# Mutating an antibody Fv against a tail fiber assembly protein

The target is the tail fiber assembly protein from a lambdoid prophage of Enterobacteriaceae.

Target sequence: MPAVEAAEAQRQSLIDAAMASISLIQLKLQAGRKLTQAETTRLNAVLDYIDAVTATDTSTAPDVIWPELPEA

Starting Fv, with VH and VL each numbered sequentially: VH: EVQLVQSGAEVKKPGASVKVSCKASGYNFRLYIIHWVRQAPGQGLEWIGGILPLLDMIFYRRKFQGRVTMTADTSTSTVYMELSSLRSEDTAVYYCARGMLISLEPLEYWGQGTLVTVSS VL: DVQVTQSPSSLSASVGDRVTITCRSSQSLLDSDGNNALSWYLHKPGKAPQLLIYEASNRDSGVPDRFSGSGSGTDFTLTISSLQPEDFATYYCQQDLVLPLTFGQGTKVEIK

Predicted starting complex, target first:
């Protein structure tokens, strides 16, 4: 189904963009440093978004309603 | 409730390897760092390293780098720590522990400990 | 690496005594939020360590109020206001500002 395949590609694109949006937080974690409260809140919000995108039903394509990535 | 359950005691000869498991339950496994801490007889607590499963981030204390491997299996919510080239000074109780949040945090939840004995 | 050093290494005390343990860090543990990244643990033989105090002064859930923490920056104190029989244990401070996580050498509290 081309519409379902396009929706699955969109899911991956949304996840990739969400991960990119926290790249500085990831760098700080990789450096072994404690996050600030604001950074922790942002990271948790992005992870919740990724969970929601992952759980979104694509069988309704092309009428899929995607969650929105929270603003920083 | 958060629980960390470790594999049983091991007896090893010098030069061998040991793989200790830590099965987690009661929380979203991928979102929290699991740390490994050991205590040799008569010694204090010593951090070995940690793993964050979601981001595939692994941290080793420098003195163990090259001898320790940490892995996570999200399908079973289990973390493994393998220590190779064992020496008698590696005899210790090994604990897995989880913090309160995803970042560096106090270690609130601990496994029951796994005794690893290295003897010739 | 950040080092934390405890004093004393051991002490003997009677039930009801006030006990004080100090922890000194090689650098400030104050994070950018203004919190101190310093925790205290209790460890008994055959049991896992138990978190007592986090962020220098906050008691973990279920910890009796006879345990208190104080201090900021590089100098920290754990106080047990009235020692109970179940408090005989080894106590550790630990910094979590930066990896590697580091523990003090421990303070063994023995009941007379």
């Amino acid at each position: 189904m081309p519409a379902v395949e396009a929706a699955e590609a969109q899911r991956q694109s949304l996840i990739d963009a969400a991960m990119a949006s926290i790249s500085l937080i990831q760098l700080k974690l990789q450096a072994g440093r404690k996050l600030t409260q604001a950074e922790t809140t942002r990271l948790n919000a992005v992870l919740d978004y990724i969970d929601a995108v992952t759980a979104t039903d694509t069988s309704t394509a092309p009428d899929v309603i995607w969650p929105e990535l929270p603003e920083a | 409730e958060v629980q960390l359950v470790q594999s049983g005691a091991e007896v090893k000869k010098p030069g061998a390897s040991v793989k200790v498991s830590c099965k987690a339950s009661g929380y979203n496994f991928r979102l929290y760092i699991i740390h490994w801490v050991r205590q040799a007889p008569g010694q204090g607590l010593e951090w070995i390293g940690g793993i964050l499963p979601l981001l595939d981030m692994i941290f080793y204390r420098r003195k163990f780098q090259g001898r320790v491997t940490m892995t996570a299996d999200t399908s079973t919510s289990t973390v493994y720590m393998e220590l190779s080239s064992l020496r008698s000074e590696d005899t210790a109780v090994y604990y897995c522990a989880r913090g309160m949040l995803i970042s560096l945090e106090p270690l609130e939840y601990w496994g029951q400990g796994t005794l690893v004995t290295v003897s010739s | 690496d950040v080092q934390v050093t405890q004093s004393p290494s051991s002490l003997s005390a009677s039930v009801g005594d006030r006990v004080t343990i100090t922890c000194r860090s090689s650098q400030s543990l104050l994070d950018s939020d203004g919190n101190n990244a310093l925790s205290w643990y209790l460890h008994k033989p055959g049991k896992a360590p138990q978190l007592l105090i986090y962020e220098a002064s906050n008691r973990d859930s279920g910890v009796p109020d006879r345990f208190s923490g104080s201090g900021s920056g590089t100098d920290f104190t754990l106080t047990i206001s009235s020692l109970q029989p179940e408090d005989f244990a080894t106590y550790y401070c630990q910094q979590d500002l930066v990896l590697p996580l580091t523990f003090g050498q421990g303070t063994k509290v023995e009941i007379k």

All structures and outcomes here come from computational prediction, not from measurement.

## 1. VH L104->M and VL D33->I

Should VH L104->M and VL D33->I be made together, recognition of the target is predicted to deteriorate. In the starting design, VH L104 in CDR-H3 rests against target R33 and K34, while VL D33 in CDR-L1 touches target T36 and hydrogen-bonds to the backbone of target Q37.

Isoleucine cannot form that side-chain bond, and methionine is more flexible than leucine. Either could matter, but the variant cannot be placed reliably on the target, and the two effects cannot be separated. The starting design remains the incumbent, the best design so far.

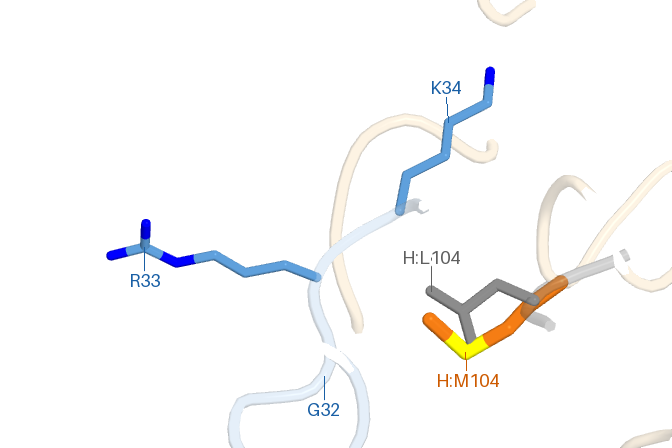
VH L104->M beside target G32, R33 and K34, with the old side chain in gray, the new one in orange and target residues in blue. These views use one predicted model apiece and draw its polar contacts as dashes; a bond that most other predictions lack is treated as absent in the text.

## 2. VL L99->Y

The predicted effect of VL L99->Y on binding is negative. VL L99, in CDR-L3, lies against target G32, and their backbones share a hydrogen bond. Glycine lets a partner approach closely, so a large aromatic ring may not fit here. This is only an inference, since no dependable structure emerges for the variant. Leucine stays.

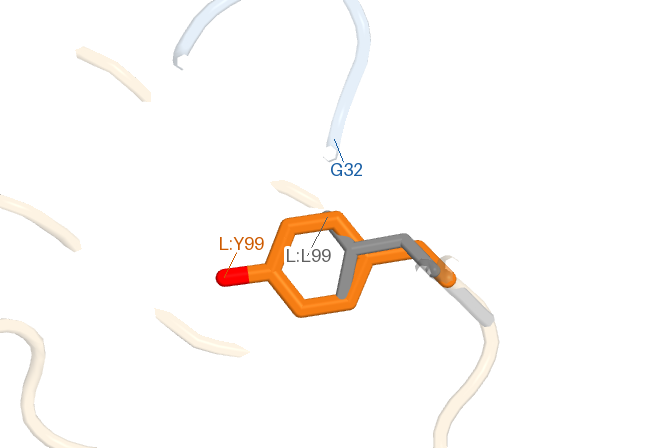
VL L99->Y beside target G32.

## 3. VH S103->D and VL D96->N

Our model suggests that VH S103->D with VL D96->N has little effect on recognition of the target. In CDR-H3, aspartate preserves serine's contact with target L35 and the hydrogen bond to its backbone, and also reaches target K34. VL position 96, in CDR-L3, only grazes that lysine before and after, while VL A37 now settles against it.

The mutations may each be harmless, or they may cancel. Neither is carried forward.

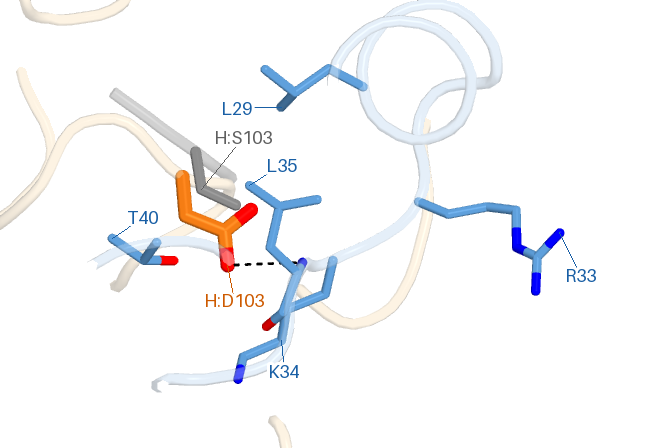
VH S103->D with target L29, R33, K34, L35 and T40.

## 4. VH L31->R

Should VH L31->R be made, recognition of the target is expected to improve greatly. Leucine at this CDR-H1 position offers only a nonpolar contact with target L47. Arginine keeps that contact, hydrogen-bonds to the same residue's backbone and forms salt bridges with target D48 and D51.

This target helix presents a hydrophobic side chain next to acidic ones. The likely reason for the gain is that arginine can both cover the leucine and give the acids a polar partner. The variant becomes the incumbent.

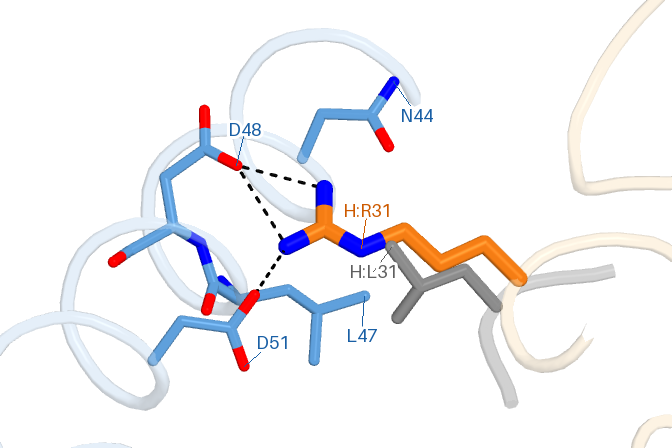
VH L31->R with target N44, L47, D48 and D51.

## 5. VH S103->I

The computed effect of VH S103->I on binding is negative. In the incumbent, the serine sits against target L35, though without its earlier hydrogen bond. Isoleucine meets target Q37 instead, and the neighboring VH I102 loses its contact with target L43.

A branched, nonpolar side chain seems to shift how CDR-H3 sits, so that a mutation at one position costs a contact at the next. Serine is retained.

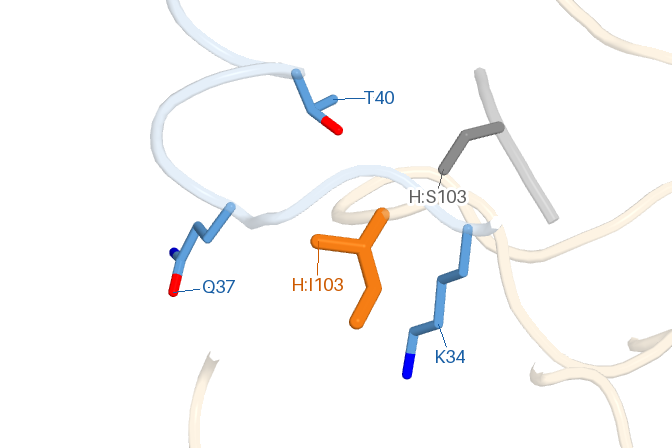
VH S103->I with target K34, Q37 and T40, the old binder superimposed on the new pose.

## 6. VL V98->I

Our model suggests that VL V98->I leaves recognition of the target about the same. Both side chains lean on target R33 from CDR-L3, as one might expect of such similar residues. A salt bridge appears elsewhere, between VL E55 and target K34, but an added contact need not mean a better design. The incumbent stands.

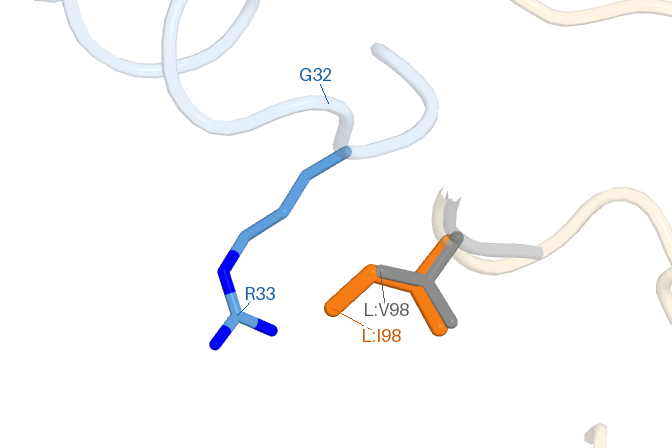
VL V98->I beside target G32 and R33.

## 7. VH R31->I and VL A37->D

Should VH R31->I and VL A37->D be made, predicted recognition of the target deteriorates sharply. Isoleucine cannot reproduce the arginine's salt bridges with target D48 and D51 or its hydrogen bond to target L47. VL A37, in CDR-L1, only brushes target K34, and aspartate brings extra bulk and charge to that spot.

The variant's position on the target is too uncertain to read. Losing the polar contacts of VH R31 is a plausible cause, but the VL mutation may contribute. Both are discarded.

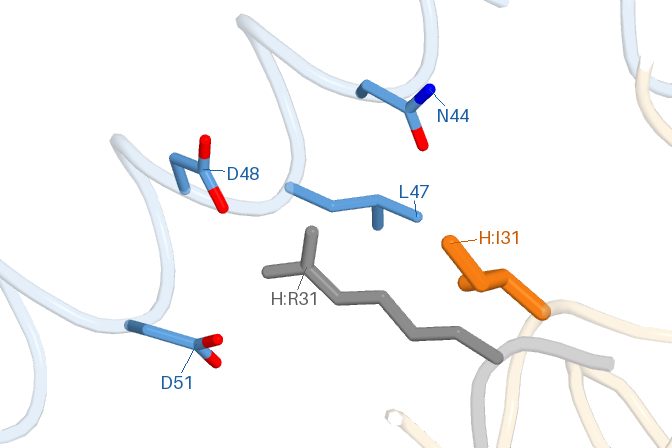
VH R31->I with target N44, L47, D48 and D51.

## 8. VH F59->I

The effect of VH F59->I on modelled binding is negative. The phenylalanine, in CDR-H2, spans target L29 and Q30, whereas isoleucine reaches only Q30. Nearby, VH M57 loses touch with target Q26, and closer packing of VL D31 against target K34 does not compensate.

The broad ring probably covers this helical surface better than a shorter, branched side chain can, although both are hydrophobic. Phenylalanine stays.

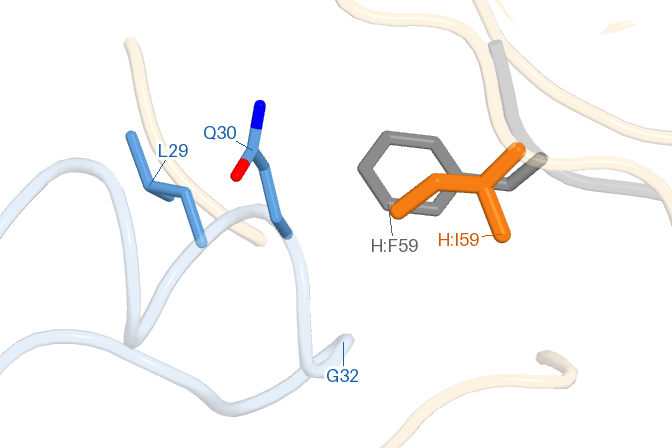
VH F59->I with target L29, Q30 and G32.

## 9. VH R31->H

Our model suggests that VH R31->H does not appreciably affect recognition of the target. The salt bridges and the backbone hydrogen bond disappear, but histidine lies against target L47, D48 and D51 and hydrogen-bonds to D51. In addition, VH N28 gains a hydrogen bond to target D51, and VH L101 meets target T40.

The acidic patch therefore seems to accept hydrogen bonding and close packing in place of ion pairs. With no clear gain, the incumbent keeps arginine.

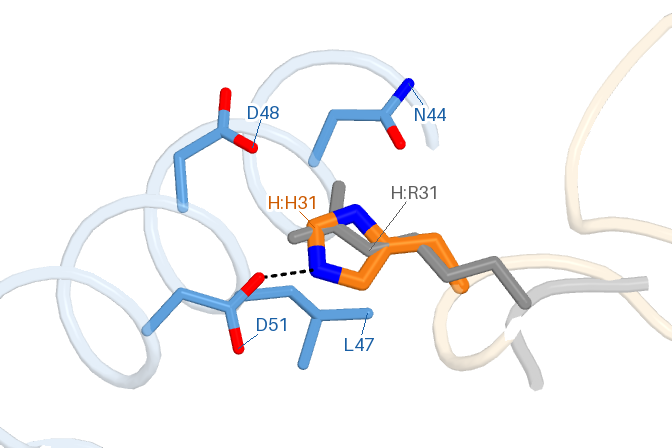
VH R31->H with target N44, L47, D48 and D51.

## 10. VL D33->N

Should VL D33->N be made, recognition of the target is predicted to deteriorate. Asparagine still touches target T36, but the hydrogen bond to the backbone of target Q37 is gone. Target K34 also changes its salt-bridge partner from VL D31 to VL D96.

Because the two side chains are nearly the same size, the carboxylate itself probably matters, although the contacts do not show which change carries the cost. Aspartate is kept.

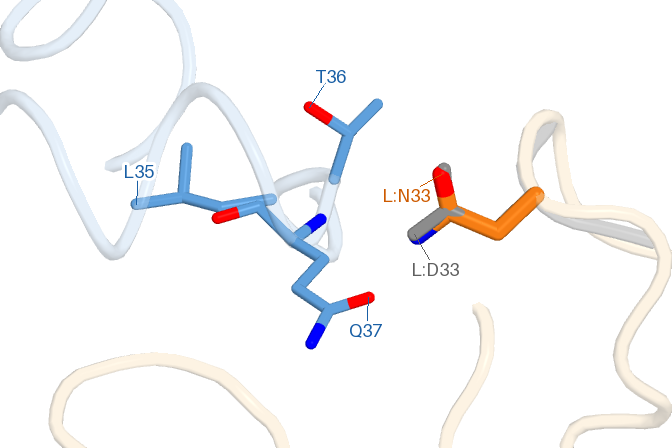
VL D33->N with target L35, T36 and Q37.

## 11. VL D31->P

The predicted effect of VL D31->P on binding is neutral. Proline gives up this CDR-L1 position's salt bridge with target K34 and makes no lasting contact of its own. VL D96 takes over the lysine, which may offset the loss.

VL D33 also loses its hydrogen bond to target Q37. These shifts resemble those of variant 10, so they are unlikely to explain that variant's decline on their own. The incumbent is unchanged.

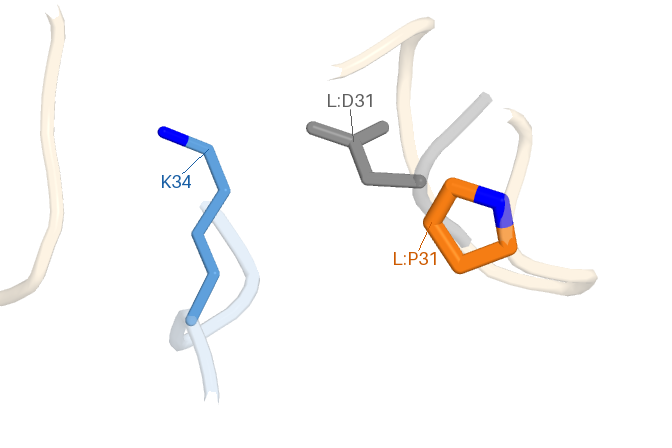
VL D31->P beside target K34.

## 12. VH R31->I and VH L104->Q

Our model suggests that VH R31->I with VH L104->Q severely hinders recognition of the target. The first mutation removes the polar partner of target D48 and D51. The second puts an amide where leucine lay along target R33 and K34, whose side chains have long nonpolar stems.

No trustworthy complex is predicted, so the new contacts are unknown. Variants 7 and 12 share VH R31->I and a large decline, which casts suspicion on that mutation without isolating it. The incumbent stands.

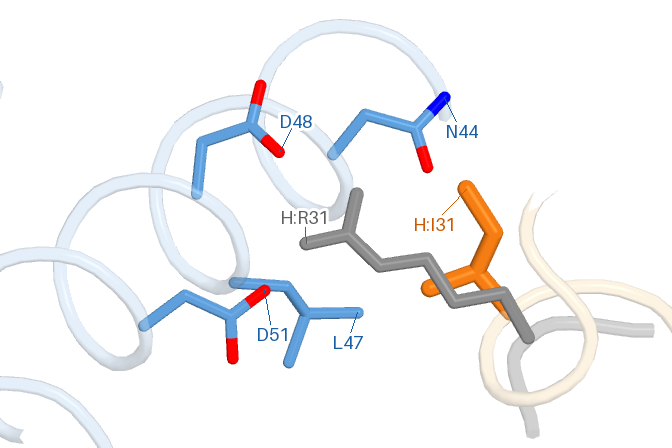
VH R31->I with target N44, L47, D48 and D51.

## 13. VH E105->S and VL S32->E

Should VH E105->S and VL S32->E be made, recognition of the target is expected to improve. VH position 105, in CDR-H3, has no persistent target contact with either residue. In CDR-L1, serine only skims target T36, whereas glutamate packs against it and forms salt bridges with target K28 and R33. VL D31 also settles against target K34.

The longer, acidic side chain appears to suit this basic patch, despite approaching the like charge of target E39. It is the more visible explanation, but an indirect contribution from the VH mutation cannot be excluded. Both enter the new incumbent.

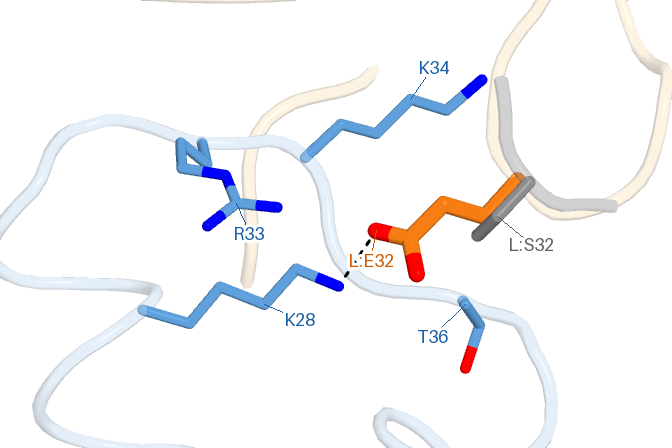
VL S32->E with target K28, R33, K34 and T36.

## 14. VH S103->D

The computed effect of VH S103->D on binding is neutral. Serine simply touches target L35, while aspartate adds a hydrogen bond to its backbone and a contact with target K34. The contacts do not explain why this brings no gain, though the cost of stripping water from a carboxylate may be involved.

Together with variants 3 and 5, this suggests that small polar residues fit here better than isoleucine. Serine remains.

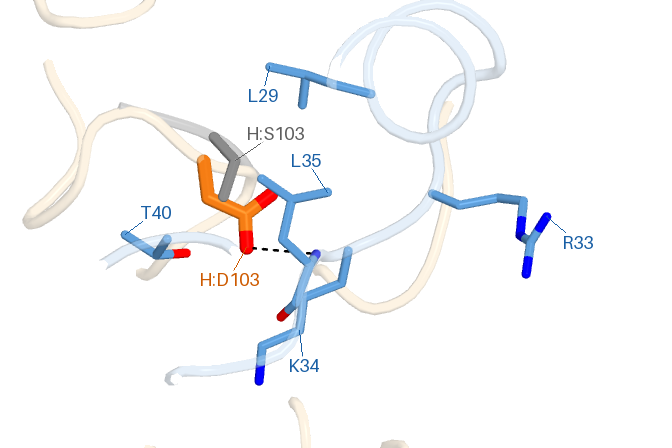
VH S103->D with target L29, R33, K34, L35 and T40.

## 15. VH L54->V

Our model suggests that VH L54->V enhances recognition of the target. This CDR-H2 residue rests on target L47 both before and after, so the contacts offer no explanation. The shorter valine may fit more comfortably against a target leucine that VH R31 also touches. The variant becomes the incumbent.

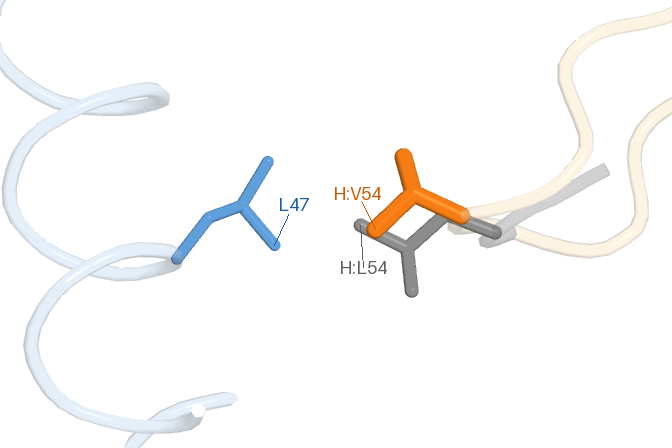
VH L54->V beside target L47.

## 16. VL D31->Q

Should VL D31->Q be made, recognition of the target is predicted to continue essentially unaltered. Glutamine loses the salt bridge with target K34 but stays against it and hydrogen-bonds to the backbone of target L35. VH S103 also bonds to that backbone, and VL D96 again pairs with the lysine. Meanwhile, VL E32 loses its salt bridge with target R33.

The gains and losses appear to balance, and the mutation is not adopted.

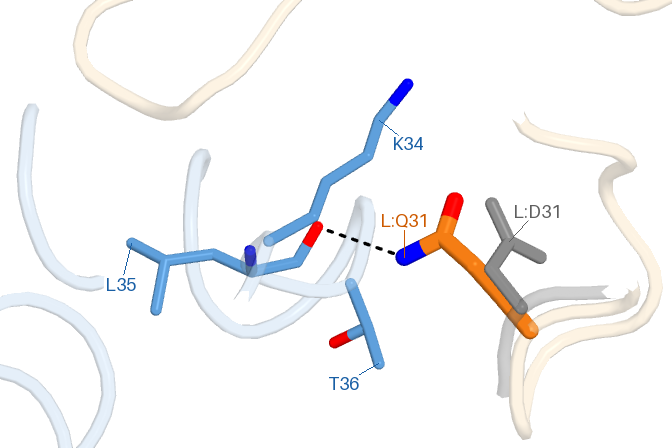
VL D31->Q with target K34, L35 and T36.

## The final design and what the target wants

The best design is variant 15, which carries VH L31->R, VH L54->V, VH E105->S and VL S32->E. It is predicted to bind far better than the starting design, and its interface is modelled with confidence.

Final sequence: VH: EVQLVQSGAEVKKPGASVKVSCKASGYNFRRYIIHWVRQAPGQGLEWIGGILPVLDMIFYRRKFQGRVTMTADTSTSTVYMELSSLRSEDTAVYYCARGMLISLSPLEYWGQGTLVTVSS VL: DVQVTQSPSSLSASVGDRVTITCRSSQSLLDEDGNNALSWYLHKPGKAPQLLIYEASNRDSGVPDRFSGSGSGTDFTLTISSLQPEDFATYYCQQDLVLPLTFGQGTKVEIK

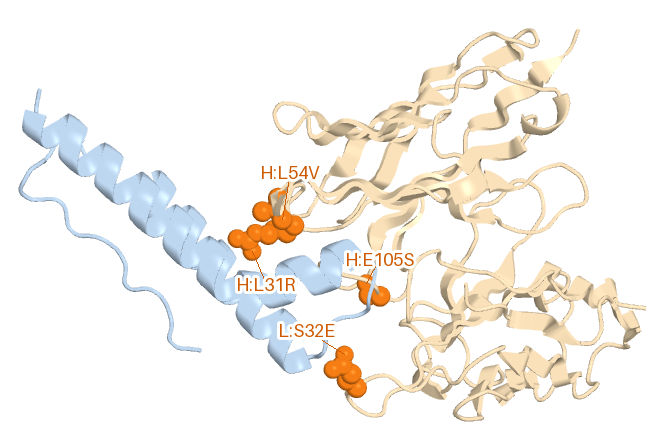
The whole final complex, with the target in pale blue, the binder in pale orange and the side chains that differ from the start as orange spheres.

At the target helix bearing L47, D48 and D51, the predictions favor a side chain at VH 31 that can both pack and donate hydrogen bonds, with arginine and histidine about equal. They prefer valine to leucine at VH 54. Across target Q26, L29 and Q30, they favor a hydrophobic surface formed by VH L55, M57 and F59, with the aromatic ring retained.

The target loop from G32 to T36 is held by backbone hydrogen bonds from VL L97 and L99 and by packing from VH S103 and L104, while VH I102 covers nearby target L43. Serine or aspartate serves at VH 103. The predictions also favor acidic residues in CDR-L1: aspartate at VL 33 and, on the evidence of a paired mutation, glutamate at VL 32 facing target K28 and R33. VL 31 is more forgiving, apparently because VL D96 can take over target K34.

The substitutions to avoid, by these predictions, are tyrosine at VL 99, asparagine at VL 33, isoleucine at VH 59 or VH 103, and a purely nonpolar side chain at VH 31. Replacing VH L104 also calls for caution, although it is only tested alongside other mutations.